# Nanobody variants against a TusA family sulfurtransferase

The target is a sulfurtransferase of the TusA family, a group of small sulfur-carrying proteins. Its site is mostly helical, with hydrophobic side chains bordered by charged ones.

Target sequence: MGEIRVDVRGETCPVPLVEMRKAVKKASPGDIIEIVGTHPASKKEIPMAAHALAIKIISDEQIGDEWKIILQR

Starting nanobody (VHH): EVQLVESGGGLVQPGGSLRLSCAASGFTVSSLFTGWFRQAPGQEREFVAAILGAYGLIDYSDSAEGRFTISRDNAKNTVYLQMNSLKPEDTGVYFCARVAEDEGGGLEKVWGQGTQVTVSS

Predicted starting complex, target first:
């Protein structure tokens, strides 16, 4: 079981969604993708994209100014 | 209430082409996330292609990349899947799905009824 970490803190649209898509394409089935960022709009868009791609959302939390979303391919 | 209607399926010979449509009602197009999935008999539903977010980012499965093209017409609230170079293994029921907010502000995936695609000699 592999893990891919994506750091898009400080980035704004469209960068966080683009990097999420790249990570999903790179991941093998069952891999964990951890995405951390700060842009509020991306906090909403990434879960919507995960649903559209049939990617499992493990967690979705706000930690201070940052958010962290964990996906499983 | 969101409703999805797929159309454009049919019987086609190997190497042929079909264009599937997924028309939606009940909400605006501007932030829609849409994916196409297919299910062959005895198989689980598998991802084919998606168009993501307002920027129109596109993702394909390995089997679809290079042969299928997803596109979106926001004015018609419709997403299309152009399928070229069809193979017998592409046979199955094709479903579109969209992500929508439910009444509680959460996220809900909405499915269409599906359209049959058969690729056979």
């Amino acid at each position: 079981m592999g893990e891919i970490r994506v750091d898009v803190r400080g980035e704004t649209c469209p960068v966080p969604l683009v990097e999420m898509r790249k990570a999903v394409k790179k991941a093998s089935p069952g891999d964990i993708i951890e995405i951390v960022g700060t842009h509020p709009a991306s906090k909403k868009e990434i879960p919507m994209a995960a649903h559209a791609l049939a990617i499992k959302i493990i967690s979705d939390e706000q930690i201070g100014d940052e958010w962290k979303i964990i996906l499983q391919r | 209430e969101v409703q999805l209607v797929e159309s454009g399926g049919g019987l086609v010979q190997p190497g042929g082409s079909l264009r599937l449509s997924c028309a939606a009602s009940g909400f605006t197009v501007s932030s829609l996330f849409t994916g196409w999935f297919r299910q062959a008999p005895g198989q689980e539903r598998e991802f084919v292609a998606a168009i993501l977010g307002a920027y129109g980012l596109i993702d394909y499965s390995d089997s679809a990349e290079g042969r299928f093209t997803i596109s979106r017409d926001n004015a018609k609230n419709t997403v299309y899947l152009q399928m070229n170079s069809l193979k017998p293994e592409d046979t199955g029921v094709y479903f579109c799905a969209r992500v929508a907010e439910d009444e509680g502000g959460g996220l809900e995936k909405v499915w269409g009824q599906g359209t049959q695609v058969t690729v056979s000699s």

Nothing here has been tested in a lab: the structures and all effects on binding are computed predictions. Each candidate is built on the best design so far, the incumbent, and compared with it. Substitutions are always in the binder, and numbering runs sequentially along each chain rather than by an antibody scheme.

1. Problem: Binder L52, in CDR2, rests against target A49 and L53. What does L52I do? Solution: The modelled interface deteriorates, and no reliable pose emerges. Isoleucine is as large as leucine but branches nearer the backbone, so shape may matter here.

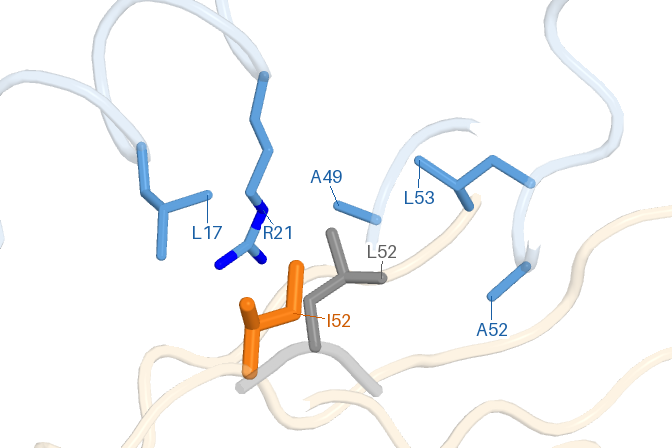
L52I beside target A49 and L53, with the old side chain gray, the new one orange and target residues blue. Here and below, any dashes link polar atoms that lie close in one sampled model; only those that persist from model to model count as bonds in the text.

2. Problem: In CDR3, V99 touches target M48, H51 and A52, while binder E101 forms a salt bridge with target K44. How does V99A/E101D fare? Solution: It is far inferior by the score and cannot be placed with confidence. Both side chains become shorter, which could leave a hydrophobic gap and pull the charge away from the lysine.

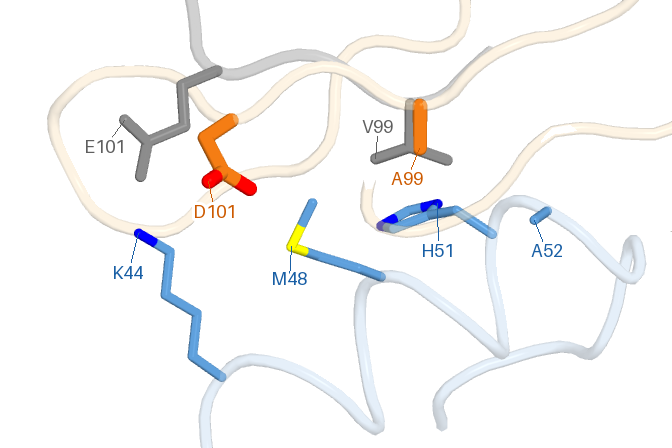
V99A/E101D laid onto the incumbent's pose, near target K44, M48, H51 and A52.

3. Problem: L57 in CDR2 lies against target L17 and V18. K109 in CDR3 contacts target H51 and hydrogen-bonds to its backbone. What follows from L57I/K109L? Solution: The modelled interface deteriorates sharply, leaving the pose uncertain. Leucine's side chain cannot donate lysine's hydrogen bond, a plausible cost, though the two substitutions are not separated.

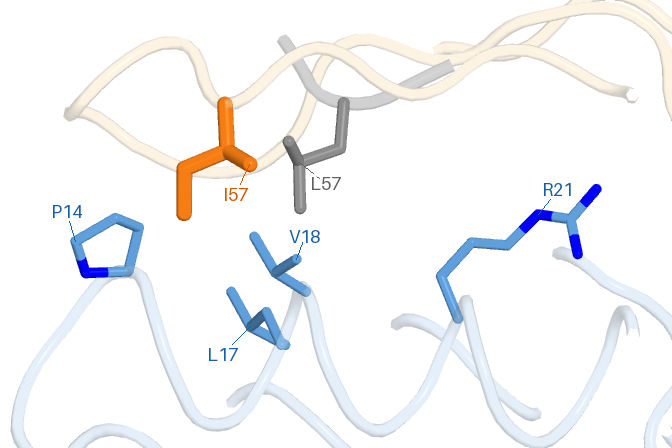
L57I with target P14, L17, V18 and R21.

4. Problem: Binder L52 covers target A49 and L53, and binder L57 covers target L17 and V18. How does L52K/L57F compare? Solution: By the score it is far inferior, with no dependable pose. A charge on a nonpolar patch, a bulky ring against the helix, or both could be responsible.

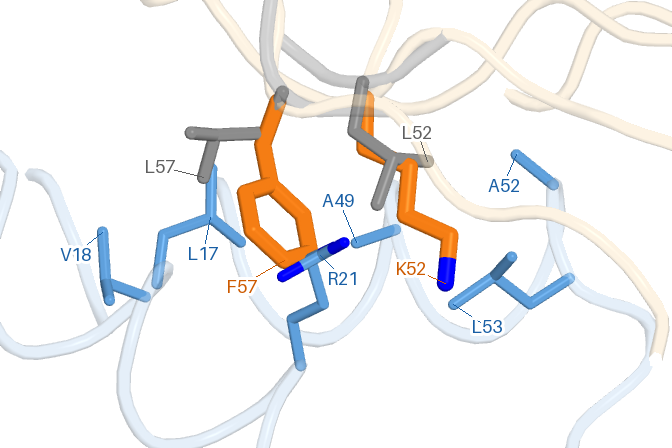
L52K/L57F overlaid on the incumbent's pose, near target L17, V18, A49 and L53.

5. Problem: I58 in CDR2 hydrogen-bonds through its backbone to target R21, and binder K109 bonds to the backbone of target H51. What about I58T/K109L? Solution: The modelled interface deteriorates, and its geometry is unresolved. Threonine could in principle keep a backbone bond, so suspicion falls again on losing the lysine, without proof.

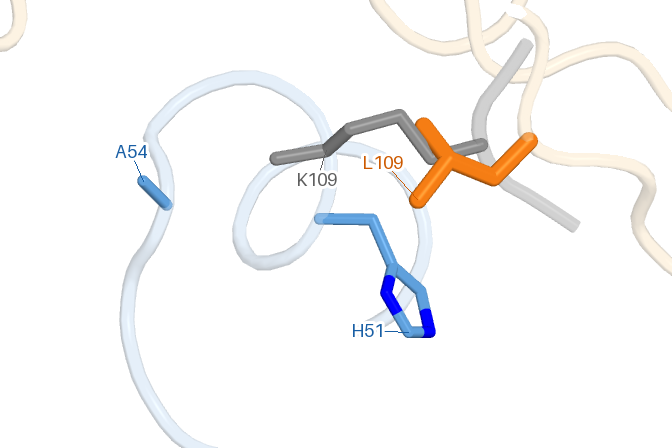
K109L laid onto the incumbent's pose, beside target H51 and A54.

6. Problem: L57D/K109H changes the binder's contacts with target L17 and V18 and with target H51, respectively. What is the effect? Solution: This candidate is far inferior by the score and lacks a trustworthy pose. Aspartate probably suits the hydrophobic patch poorly, and histidine may not reach the backbone as lysine does.

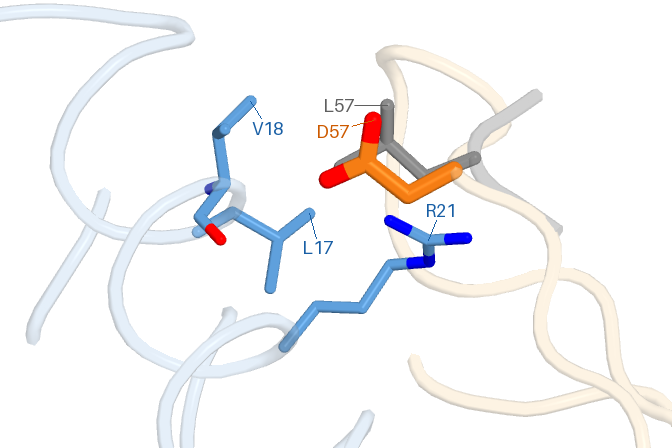
L57D overlaid on the incumbent's pose, with target L17, V18 and R21.

7. Problem: T34 in CDR1 only grazes target A52, while binder L57 sits on target L17 and V18. What does T34M/L57I bring? Solution: The modelled interface improves greatly, and this becomes the incumbent. I57 keeps both contacts and adds target R21. M34 has no steady target contact, but binder F33 now reaches target L17, and binder A50 meets target A52. Methionine may settle the loops from within. Since L57I also appears in candidate 3, its partner substitution seems to matter, but neither change is tested alone.

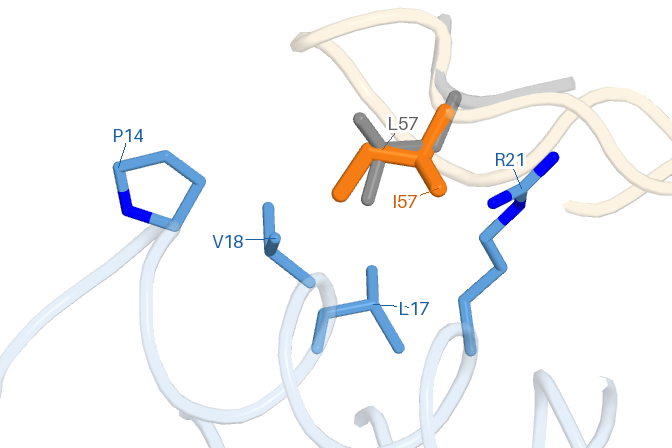
L57I among target P14, L17, V18 and R21.

8. Problem: F33 in CDR1 spans target L17, E45, M48 and A49. D59 in CDR2 forms salt bridges with target R21 and K25 and touches target L53. How does F33M/D59F do? Solution: The modelled interface deteriorates severely, with no credible pose. Losing a broad aromatic contact and the charge pairing together is a likely explanation.

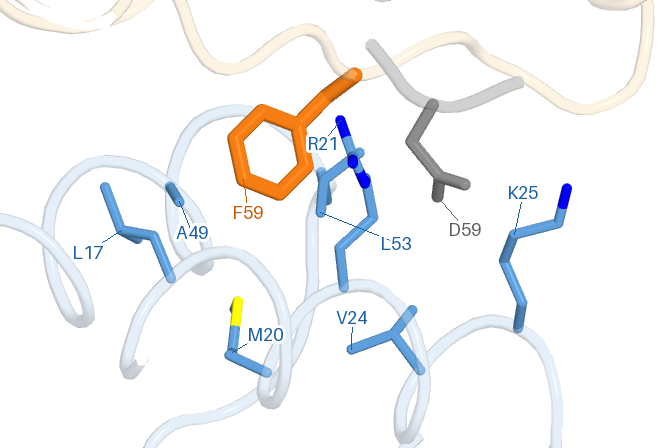
D59F near target R21, K25 and L53.

9. Problem: In CDR3, E101 pairs with target K44, while binder E108 has no lasting contact. Where does E101Y/E108Y land? Solution: It is superior by the score, and both substitutions carry forward. Y101 hydrogen-bonds to the backbone of target K44 and lies against K44 and M48, whereas Y108 just brushes target H51. Binder F37 and A50 lose their contacts with target A54 and A52, respectively. The ring at 101 may more than repay the lost salt bridge, though position 108 could contribute too.

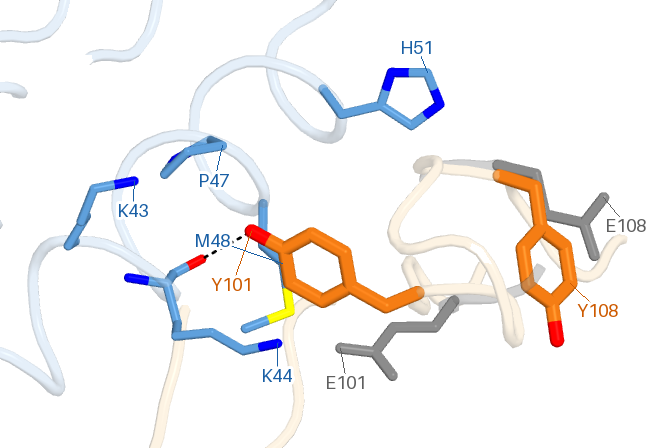
E101Y/E108Y with target K44, M48 and H51.

10. Problem: Binder Y108 makes only glancing contact with target H51. What happens with Y108T? Solution: The modelled interface deteriorates. Threonine skims the same histidine, so the contacts do not explain the preference for tyrosine.

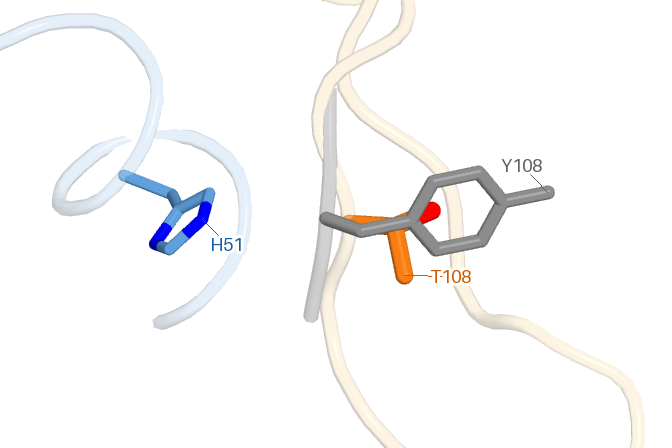
Y108T beside target H51.

11. Problem: Binder V99 nestles against target M48, H51 and A52, and binder Y101 engages target K44 and M48. What does V99Y/Y101A yield? Solution: The result is far inferior by the score, with no reliable placement. Tyrosine may crowd the valine's niche, while alanine gives up the ring and hydroxyl at 101.

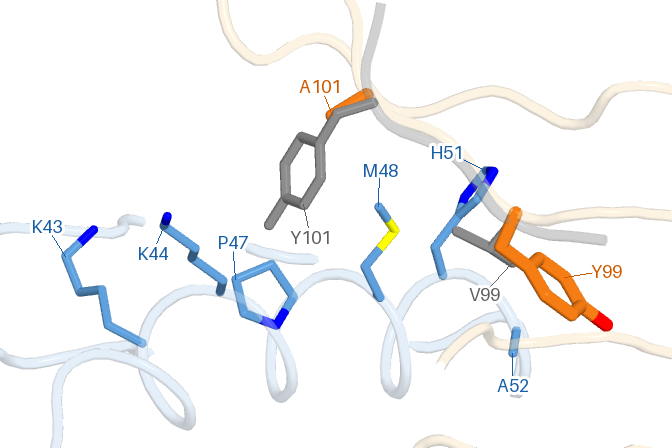
V99Y/Y101A near target K44, M48, H51 and A52.

12. Problem: L32 in CDR1 has no consistent contact with the target. How does L32A compare? Solution: The modelled interface improves, making this the incumbent. Alanine has no steady contact either, so the interface offers no direct explanation. A smaller side chain might help the loop position its neighbour, F33.

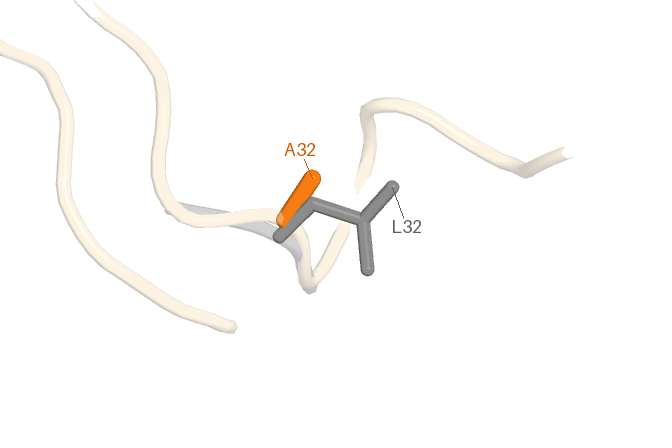
L32A, with no target residue close enough to be drawn.

13. Problem: Binder V99 still meets target M48, H51 and A52. What does V99F do by itself? Solution: It is inferior by the score. F99 keeps target H51 and A52 but loses M48. Binder F47 gains target A52, yet binder K109 loses both its packing and its hydrogen bond with target H51. The larger ring probably shifts CDR3 out of position.

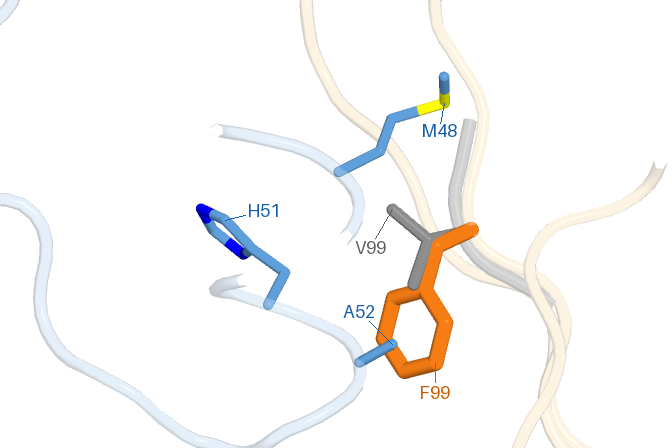
V99F with target M48, H51 and A52.

14. Problem: Binder I57 contacts target L17, V18 and R21, while binder Y101 contacts target K44 and M48. How does I57Q/Y101W fare? Solution: The modelled interface deteriorates. Q57 retains its neighbours and adds a hydrogen bond to target R21. W101 keeps the packing and the backbone bond to target K44, and adds target P47. These contacts do not account for the decline, although partly burying a polar amide could carry a cost.

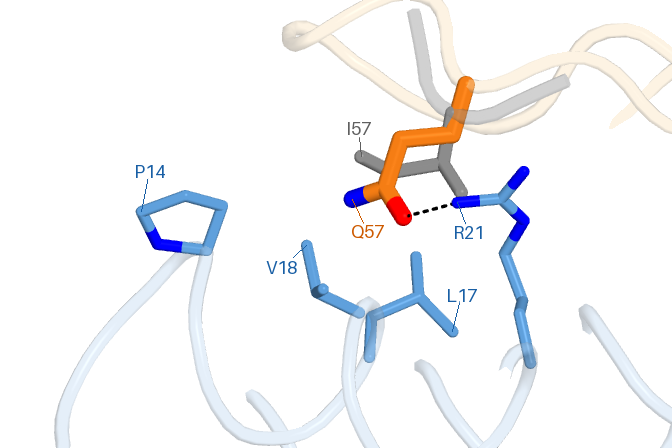
I57Q beside target L17, V18 and R21.

15. Problem: Binder F33 covers target L17, E45, M48 and A49, and the backbone of binder I58 bonds to target R21. What comes of F33D/I58L? Solution: By the score it is far inferior, and the pose is uncertain. Aspartate removes the ring and would put a negative charge near target E45, a likely penalty, though I58L may share the blame.

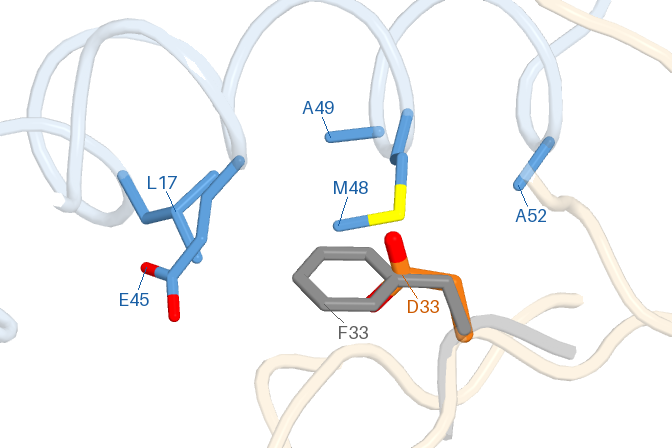
F33D laid onto the incumbent's pose, near target L17, E45, M48 and A49.

16. Problem: Binder L52 now rests on target A49, and binder Y108 lightly touches target H51. What is the effect of L52W/Y108W? Solution: The modelled interface deteriorates greatly, without a dependable pose. Tryptophan may be too large at 52, consistent with a need for leucine's shape, but its effect at 108 is not isolated.

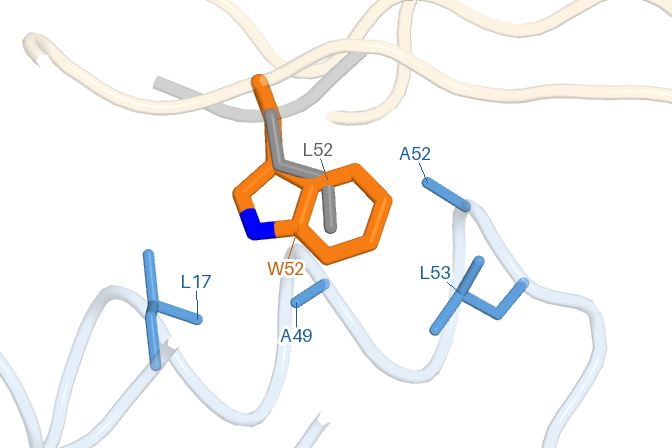
L52W overlaid on the incumbent's pose, with target L17, A49, A52 and L53.

The best design is candidate 12, which carries L32A/T34M/L57I/E101Y/E108Y. It is far superior to the start by the score, and its interface is predicted with confidence.

Final sequence: EVQLVESGGGLVQPGGSLRLSCAASGFTVSSAFMGWFRQAPGQEREFVAAILGAYGIIDYSDSAEGRFTISRDNAKNTVYLQMNSLKPEDTGVYFCARVAYDEGGGLYKVWGQGTQVTVSS

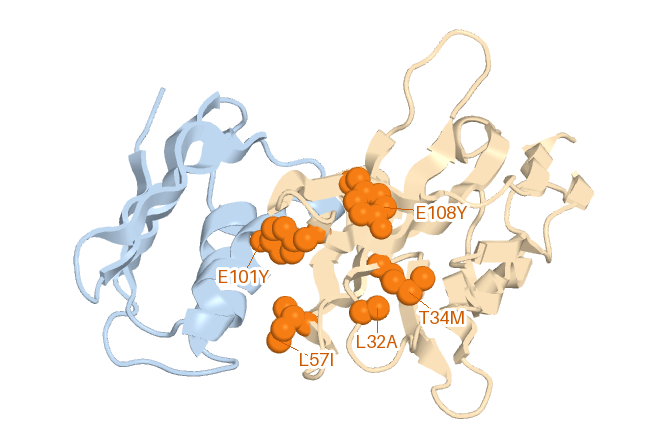
The final complex, with the target pale blue, the binder pale orange and side chains that differ from the start as orange spheres.

The predictions favor a closely fitted hydrophobic centre. Aromatic F33 spans target L17, E45, M48 and A49. Medium aliphatic side chains suit CDR2, with L52 on target A49 and I57 on target L17, V18 and R21. In CDR3, compact V99 joins L107 around target M48 and H51. Binder F47 covers target L53, and binder Y55 covers target C13 and P14, though these two and L107 are never varied.

Around that centre, the favored design supplies polar partners. Acidic D59 pairs with target R21 and K25, and binder E65 with that same lysine, supported by backbone bonds from binder I58 and Y60. Binder Y101 and K109 bond to the target backbone at K44 and H51. Binder A32 and Y108 are preferred to the alternatives tried despite little or no contact, and M34 is carried along with I57.

The predictions argue against an aromatic ring at binder position 99 and against reshaping L52. More tentatively, because the evidence comes from paired substitutions, they disfavor charges at 33, 52 or 57 and the loss of D59 or K109.